# Substitutions in a nanobody against glutaredoxin

The target is glutaredoxin: MLRALQRSFISTSRLYSTATPKLSSELKNKIDKMVKADDVVVFMKGTQQEPMCGFSRNVKLVLDFHDVKFKDYNVLEDQELREGVKAYSEWPTIPQVFVKGEFVGGCDIVVQMHKDGEIS

The starting nanobody, numbered sequentially along its chain, is: EVQLVESGGRLVRTGGSLRLSCAASGLGSGITIMSWFRQAPGKEREVVADIWLSSGRTWHADFVKGRFTISRDNAKNTVYLQMNSLKPEDTAVYYCARHVISPYDFEQHWGQGTQVTVSS

This is the structural model for those sequences.
């Protein structure tokens, strides 16, 4: 009886949360594939040919300075992806950079890595 | 100290033309990119055009190709945006930006902006 009530209360608590269906198993698997599709993957506003915000453009400038090739995904075309990638990486902003499937950071982190000489 | 001073924004009619100017003081060491960005009310700031000051290489966003042209006068440390065939959706505050990237530094500077209003 007590365990069933606690389980029901937990289910009700999820109804008050805005975090639950943001990252379904289907969306998580899709993002897993996307971040592994290239050695360097960038989720950005716009594309590397057509960056749409200053933070996304600055990530592009840094990567281009180091001659780092990357695959971009334009989150402005897919709001579910835009919110899903934030849940996936546990990082609240765009752009987001992944290296060999692992989240590295957003604009501020990539710029700081550049300044520290950590980009190859 | 770096200062960017935009000028030339005003009210123009649809189909009209306008030239924006950006006077820049100081050159940093490294790769210097001058840019025009714009921000419409309630929208994010978006990149319009870039110019690499040393090479003169340019890039224009697709939404302005054939209508806007970025150019430079290195003797005057001035960058221009020639805007032709203006449309109401070009209404925005236009910002000049300067980015300098070198092996261990990334500098970013913004002007205060100049208002362009395109009436129907």
């Amino acid at each position: 009886m007590l365990r069933a009530l606690q389980r029901s209360f937990i289910s009700t608590s999820r109804l008050y949360s805005t975090a639950t269906p943001k990252l379904s198993s289907e969306l998580k698997n899709k993002i897993d594939k996307m971040v592994k599709a290239d050695d360097v993957v960038v989720f950005m506003k716009g594309t590397q040919q057509e960056p749409m915000c200053g933070f996304s453009r600055n990530v592009k400038l840094v990567l281009d300075f180091h001659d780092v090739k990357f695959k971009d995904y334009n989150v402005l075309e897919d709001q579910e992806l835009r919110e899903g990638v934030k849940a996936y990486s546990e990082w609240p902003t765009i752009p987001q950079v992944f290296v060999k499937g692992e989240f590295v950071g957003g604009c501020d982190i990539v710029v700081q890595m550049h300044k520290d000489g950590e980009i190859s | 100290e770096v200062q960017l001073v935009e000028s030339g924004g005003r009210l123009v009619r649809t189909g009209g033309s306008l030239r924006l100017s950006c006077a820049a003081s100081g050159l940093g060491s490294g790769i210097t990119i001058m840019s025009w960005f714009r921000q419409a009310p309630g929208k994010e700031r978006e990149v319009v055009a870039d110019i690499w000051l040393s090479s003169g290489r340019t890039w224009h966003a697709d939404f302005v190709k054939g209508r806007f042209t970025i150019s430079r006068d290195n003797a005057k440390n001035t960058v221009y945006l020639q805007m032709n065939s203006l449309k109401p959706e070009d209404t925005a505050v236009y910002y000049c930006a300067r980015h300098v990237i070198s092996p261990y530094d990334f500098e970013q500077h913004w002007g205060q902006g100049t208002q362009v209003t395109v009436s129907s």

All structures and binding effects described here are computed predictions, and none has been measured.

## Step 1: Y104F

Is the Y104F variant predicted to gain or lose affinity for the target?

Neither; predicted affinity is about the same. Tyr104, in the binder's CDR3 loop, rests against target Gly117, and phenylalanine does likewise, which suggests that the hydroxyl contributes little. Elsewhere, binder Phe63 picks up a contact with target Met52, to no evident benefit. The starting nanobody remains the working design.

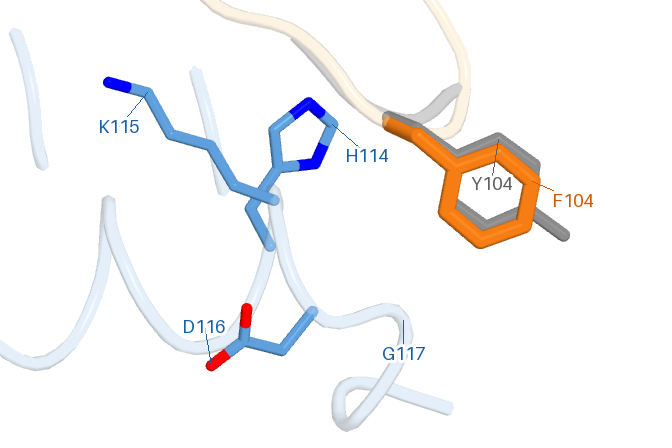
Y104F beside target His114, Lys115, Asp116 and Gly117, with the old side chain gray, the new one orange and target residues blue. Each close-up shows one of several predicted models, with close polar atoms joined by dashes; the text counts only contacts that most of the models share.

## Step 2: F106E

What is the computed binding consequence of F106E?

Greatly reduced binding. Phe106 in CDR3 nestles against the target's helical residues Asn58, Leu61, Val62 and Val111. With glutamate, no reliable bound arrangement emerges, probably because a charge is costly to bury in this mostly nonpolar patch. Phe106 stays.

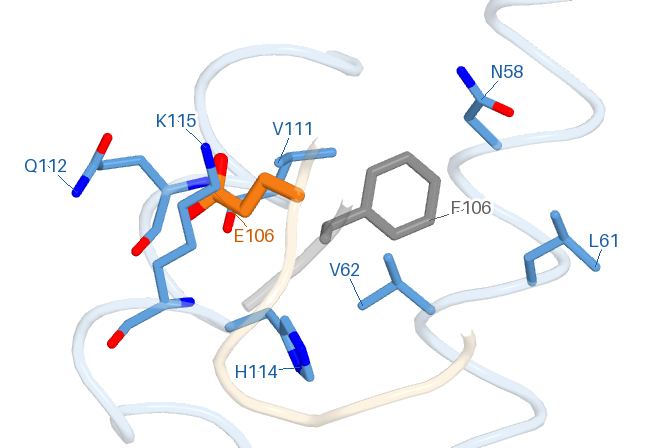
F106E laid onto the working design's pose, near target Asn58, Leu61, Val62 and Val111.

## Step 3: I33D

Does the I33D substitution tend to improve or spoil predicted binding?

It tends to spoil it. Ile33 in CDR1 only grazes target Arg57, whereas aspartate forms a salt bridge with it. However, binder Trp59 loses its hydrogen bond to the backbone of target Gln49 and its packing against Pro51. Those losses may outweigh the new charge pair, and the substitution is dropped.

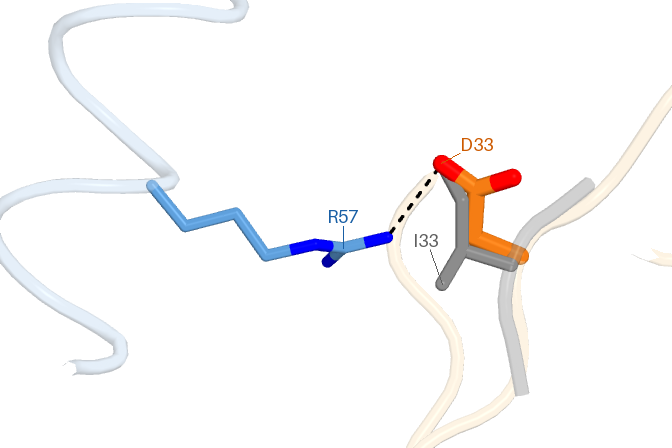
I33D beside target Arg57, with the old binder laid onto the new pose.

## Step 4: I33Y

Does the I33Y variant gain or lose modelled affinity?

It loses a great deal. The light touch of Ile33 on target Arg57 gives way to a complex too uncertain to interpret. Since aspartate also fares poorly, this position may prefer a nonpolar side chain of moderate size. Isoleucine is retained.

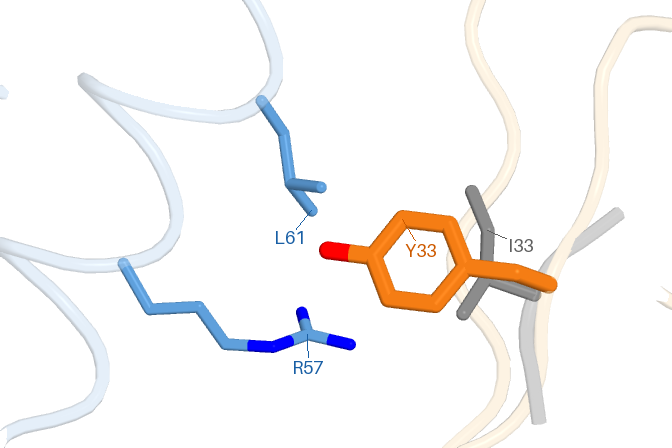
I33Y superimposed on the working design's pose, with target Arg57 and Leu61.

## Step 5: F106Y

How would you summarise the predicted effect of F106Y?

Sharply reduced binding. Tyrosine adds only a hydroxyl to the ring that meets target Asn58, Leu61, Val62 and Val111, yet the binder can no longer be placed with confidence. The patch may offer that hydroxyl neither room nor a hydrogen-bond partner. The working design is unchanged.

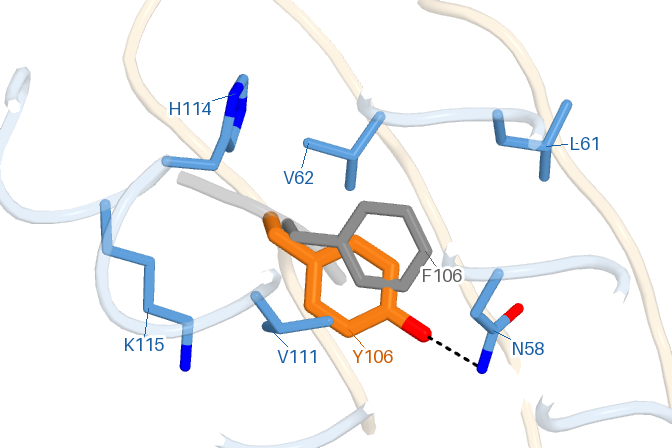
F106Y among target Asn58, Leu61, Val62 and Val111.

## Step 6: H99F

Is H99F expected to improve or spoil binding to the target?

It is expected to improve it. His99 in CDR3 hydrogen-bonds to target Arg57 and Asn58 and leans on Leu61. Phenylalanine trades these contacts for packing against Arg57, and binder Gln108 also loses its hydrogen bond to Asn58.

Polar groups must shed water to pair at an interface, so a nonpolar ring against arginine may be worth more than the bonds it replaces. H99F joins the working design.

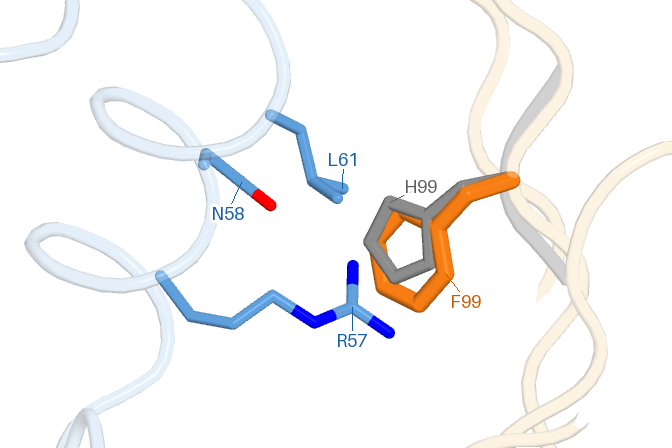
H99F with target Arg57, Asn58 and Leu61.

## Step 7: D105R

Would the D105R variant gain or lose affinity?

It is predicted to lose heavily. Asp105 in CDR3 makes a backbone hydrogen bond with target His114, while the arginine variant has no dependable pose. Repulsion from nearby target Lys115 is one possible cause, though no contact establishes it. Arginine is not adopted.

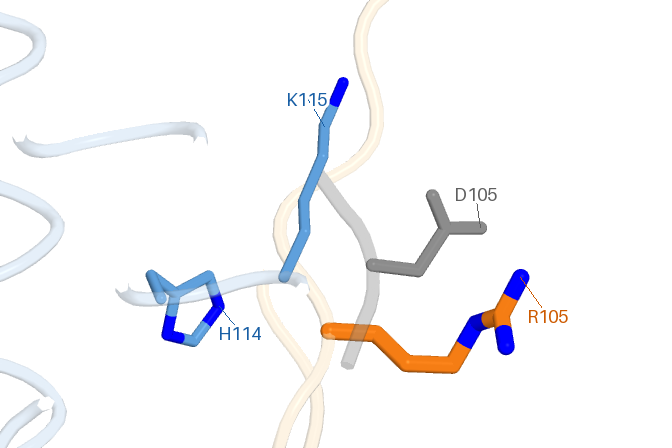
D105R next to target His114 and Lys115.

## Step 8: F106V

What does F106V mean for computed binding?

Much weaker binding. In the working design, Phe106 lies against target Asn58, Val62 and Val111, and valine leaves the binder's placement uncertain. Valine is nonpolar but probably too short to span the patch, so hydrophobicity alone seems insufficient. Phenylalanine is kept.

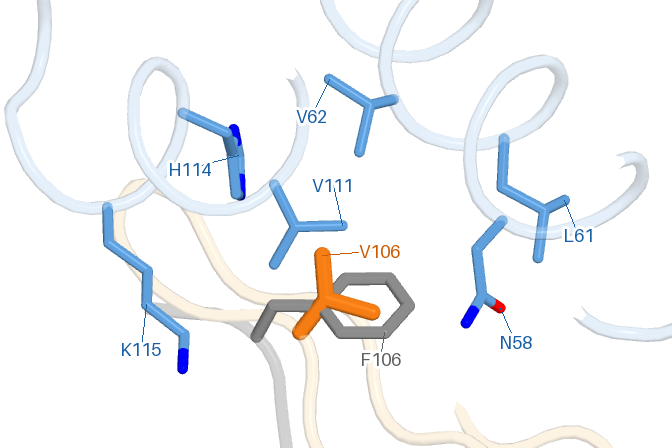
F106V facing target Asn58, Leu61, Val62 and Val111.

## Step 9: I101F

Could you say whether I101F tends to improve or spoil binding?

It spoils predicted binding badly. Ile101 in CDR3 sits against Leu61 and Phe65 on a target helix, and the phenylalanine variant yields no trustworthy complex. A rigid ring may be too bulky for the space that the branched chain fills. The substitution is set aside.

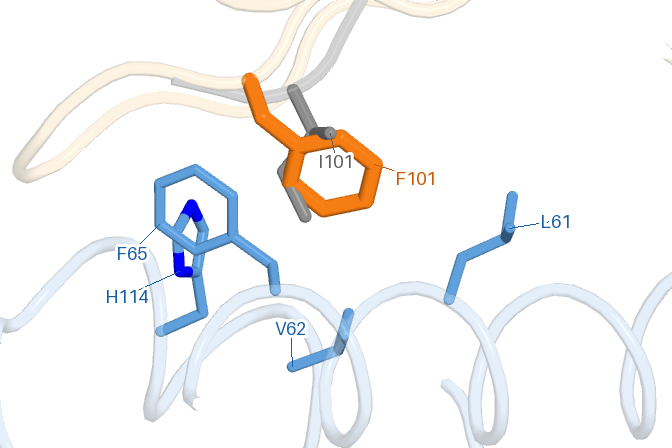
I101F alongside target Leu61, Val62, Phe65 and His114.

## Step 10: P103W

Is predicted affinity gained or lost with P103W?

It is lost, by a wide margin. Pro103 in CDR3 touches target Phe65, but with tryptophan the binder finds no clear position. The substitution adds bulk and removes proline's restraint on the backbone, and either could disturb the loop. Pro103 remains.

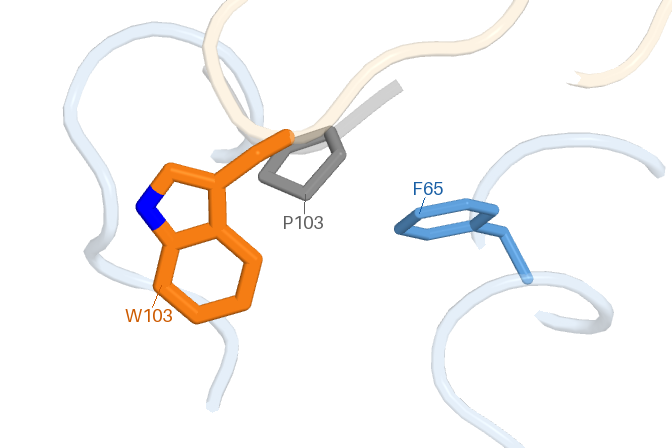
P103W laid onto the working design's pose, beside target Phe65.

## Step 11: I101Y

What is the modelled consequence of I101Y for binding?

Severely reduced binding. Where Ile101 fits against target Leu61 and Phe65, tyrosine gives no arrangement firm enough to read. Together with I101F, this suggests that the site has little room for an aromatic ring, with or without a hydroxyl. Ile101 stays.

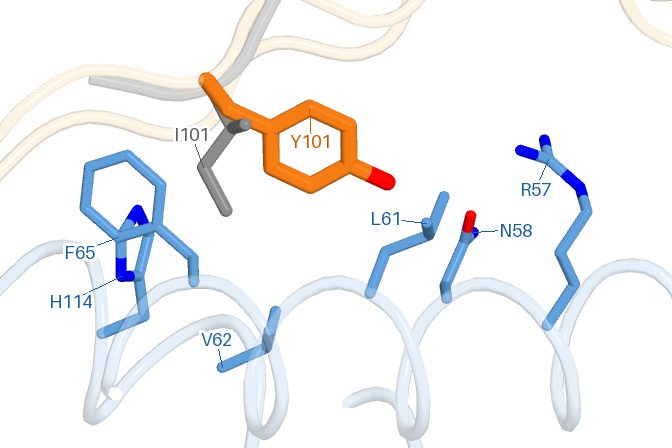
I101Y near target Arg57, Asn58, Leu61, Val62, Phe65 and His114.

## Step 12: S35H

Does S35H tend to help or harm computed binding?

It tends to harm it. Ser35 in CDR1 hydrogen-bonds to target Arg57, which histidine merely brushes. Binder Val47 and Trp59 gain contacts with target Met52 and Arg57, respectively, but binder Phe99 comes away from Arg57 and Phe106 from Val62. The larger side chain appears to unsettle the packing around the arginine, and serine is retained.

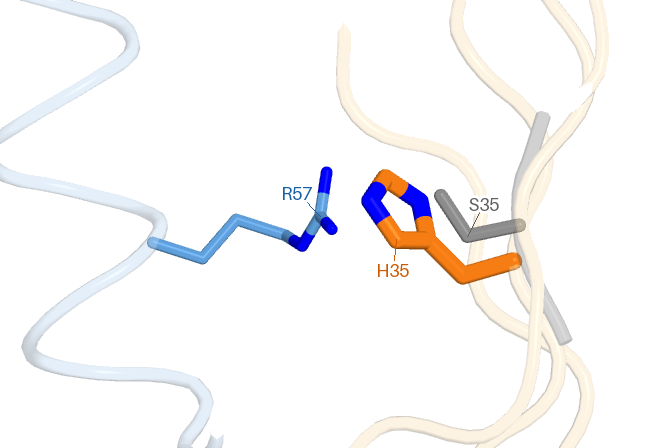
S35H beside target Arg57.

## Step 13: D50R

Is the D50R variant expected to gain or lose affinity?

It is expected to lose a great deal. Asp50 in CDR2 forms a salt bridge with target Arg57, and reversing its charge leaves no credible pose. The likely reason is that a long, positive side chain now faces another. The working design keeps Asp50.

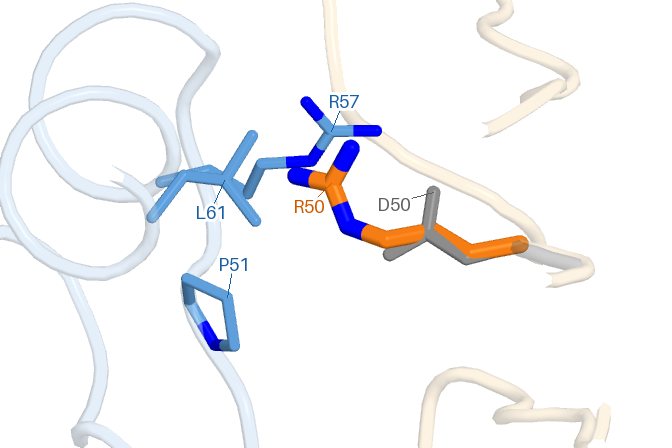
D50R overlaid on the working design's pose, with target Pro51, Arg57 and Leu61.

## Step 14: F106E

What is the predicted consequence of F106E now that the binder carries Phe99?

Greatly reduced binding again. Glutamate removes the ring that covers target Asn58, Val62 and Val111, and the complex is once more unresolved. The extra phenylalanine at position 99 apparently cannot compensate, so Phe106 stays.

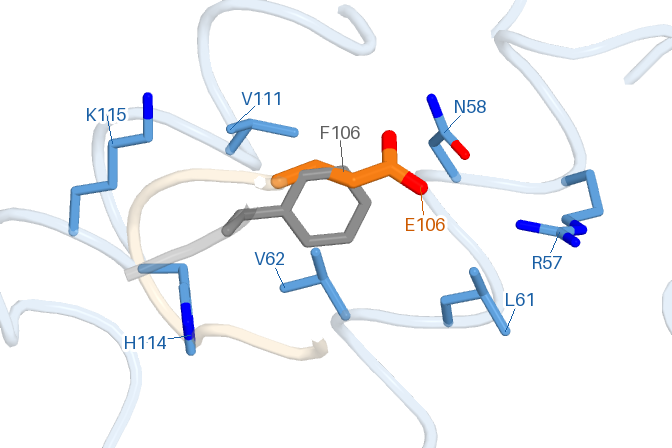
F106E laid onto the working design's pose, among target Arg57, Asn58, Leu61, Val62 and Val111.

## Step 15: D50T

Would D50T improve or spoil modelled binding?

It would spoil it severely. Threonine cannot reproduce the salt bridge from Asp50 to target Arg57, and the variant cannot be positioned reliably. Because a neutral residue and a positive one both fare so poorly, the negative charge itself probably matters. Aspartate is kept.

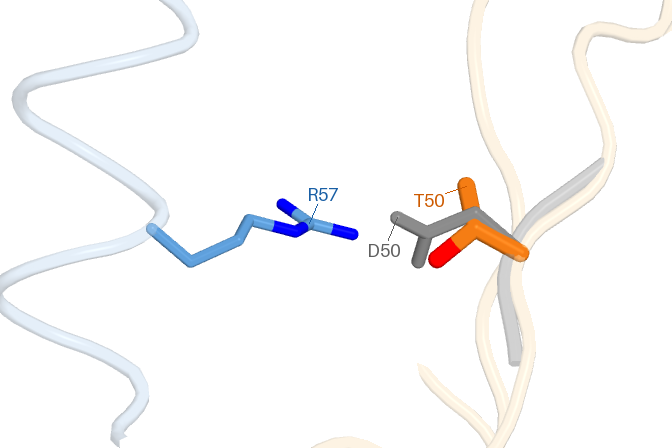
D50T superimposed on the working design's pose, next to target Arg57.

## Step 16: Q108E

Does the Q108E variant gain or lose predicted affinity?

It gains affinity in the prediction. Gln108 in CDR3 makes only glancing contact with target Asn58 in the working design, as does glutamate, so the contacts do not explain the result. Longer-range attraction to positive target residues such as Arg57 is a possibility. Q108E is carried forward with H99F.

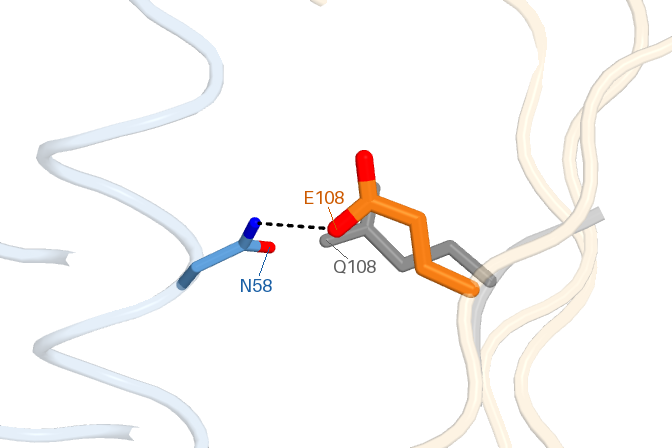
Q108E beside target Asn58.

## Step 17: D105I

How can the computed effect of D105I be summed up?

Enhanced binding. Isoleucine preserves the backbone hydrogen bond that Asp105 makes with target His114, and neighbouring binder Tyr104 gains packing against target Asp116. Removing a negative charge may let the loop settle nearer Asp116, and the nonpolar side chain may also help shape it. D105I enters the working design.

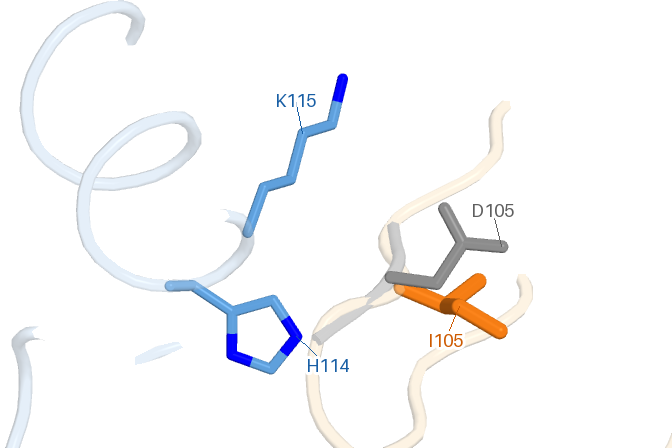
D105I with target His114 and Lys115.

## Step 18: I105T

Does I105T tend to improve or spoil predicted binding?

It tends to spoil it. The backbone hydrogen bond with target His114 persists, so the contacts offer no explanation. Threonine is uncharged and branched like isoleucine, but smaller and more polar, which hints that nonpolar bulk counts here. Ile105 is retained.

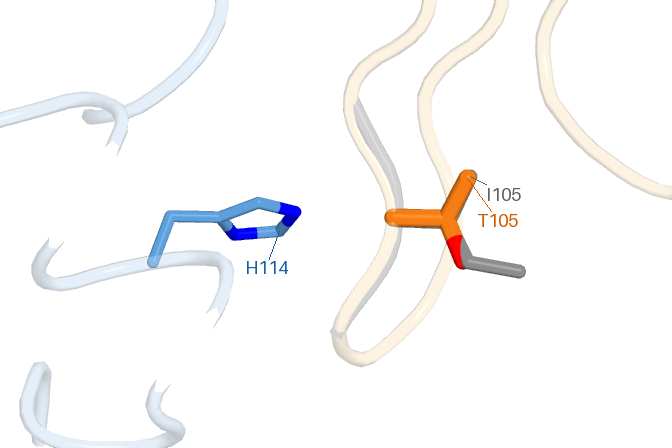
I105T next to target His114.

## The design with H99F, Q108E and D105I

Which design ranks highest overall?

The nanobody carrying H99F, Q108E and D105I does. It is predicted to bind far better than the start, and its interface is modelled with confidence.

Its sequence is: EVQLVESGGRLVRTGGSLRLSCAASGLGSGITIMSWFRQAPGKEREVVADIWLSSGRTWHADFVKGRFTISRDNAKNTVYLQMNSLKPEDTAVYYCARFVISPYIFEEHWGQGTQVTVSS

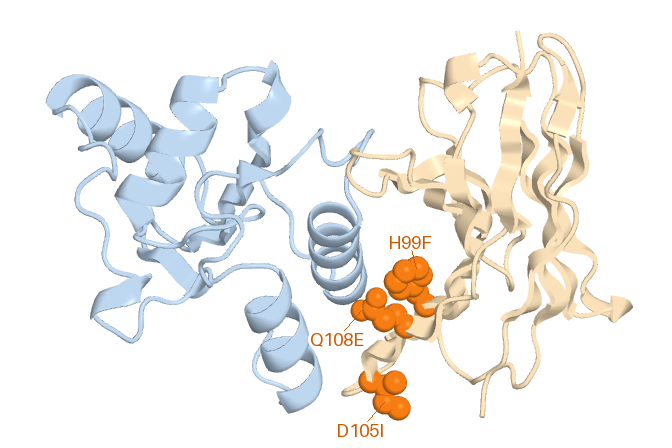
The whole final complex, with the target pale blue, the binder pale orange and the side chains from H99F, Q108E and D105I as orange spheres.

## What does this target want from a binder?

The predictions favor a binder that surrounds target Arg57 with complementary side chains: a negative charge at position 50, a small hydrogen-bonding residue at 35 and a nonpolar aromatic ring at 99. Binder Trp59 also lies along the target's Gln49 to Pro51 loop, and binder Glu44 pairs with target Lys45, although no substitution tests either directly.

On the target's helices, the predictions favor closely fitted nonpolar residues from CDR3. Binder Phe106 covers target Asn58, Val62 and Val111, while binder Ile101 and Pro103 meet target Phe65. Binder positions 102 and 105 hold target His114 through backbone hydrogen bonds. Isoleucine is the preferred residue among those tried at 105, glutamate beats glutamine at 108, and either tyrosine or phenylalanine serves at 104.

The predictions disfavor removing or reversing the binder's charge at 50, making Phe106 smaller or more polar, and placing arginine at 105. They also count against the bulky rings tried at 33, 35, 101 and 103. Extra polar contacts are no guarantee of progress: aspartate at 33 adds a salt bridge yet lowers predicted affinity, whereas phenylalanine at 99 gives up hydrogen bonds and raises it.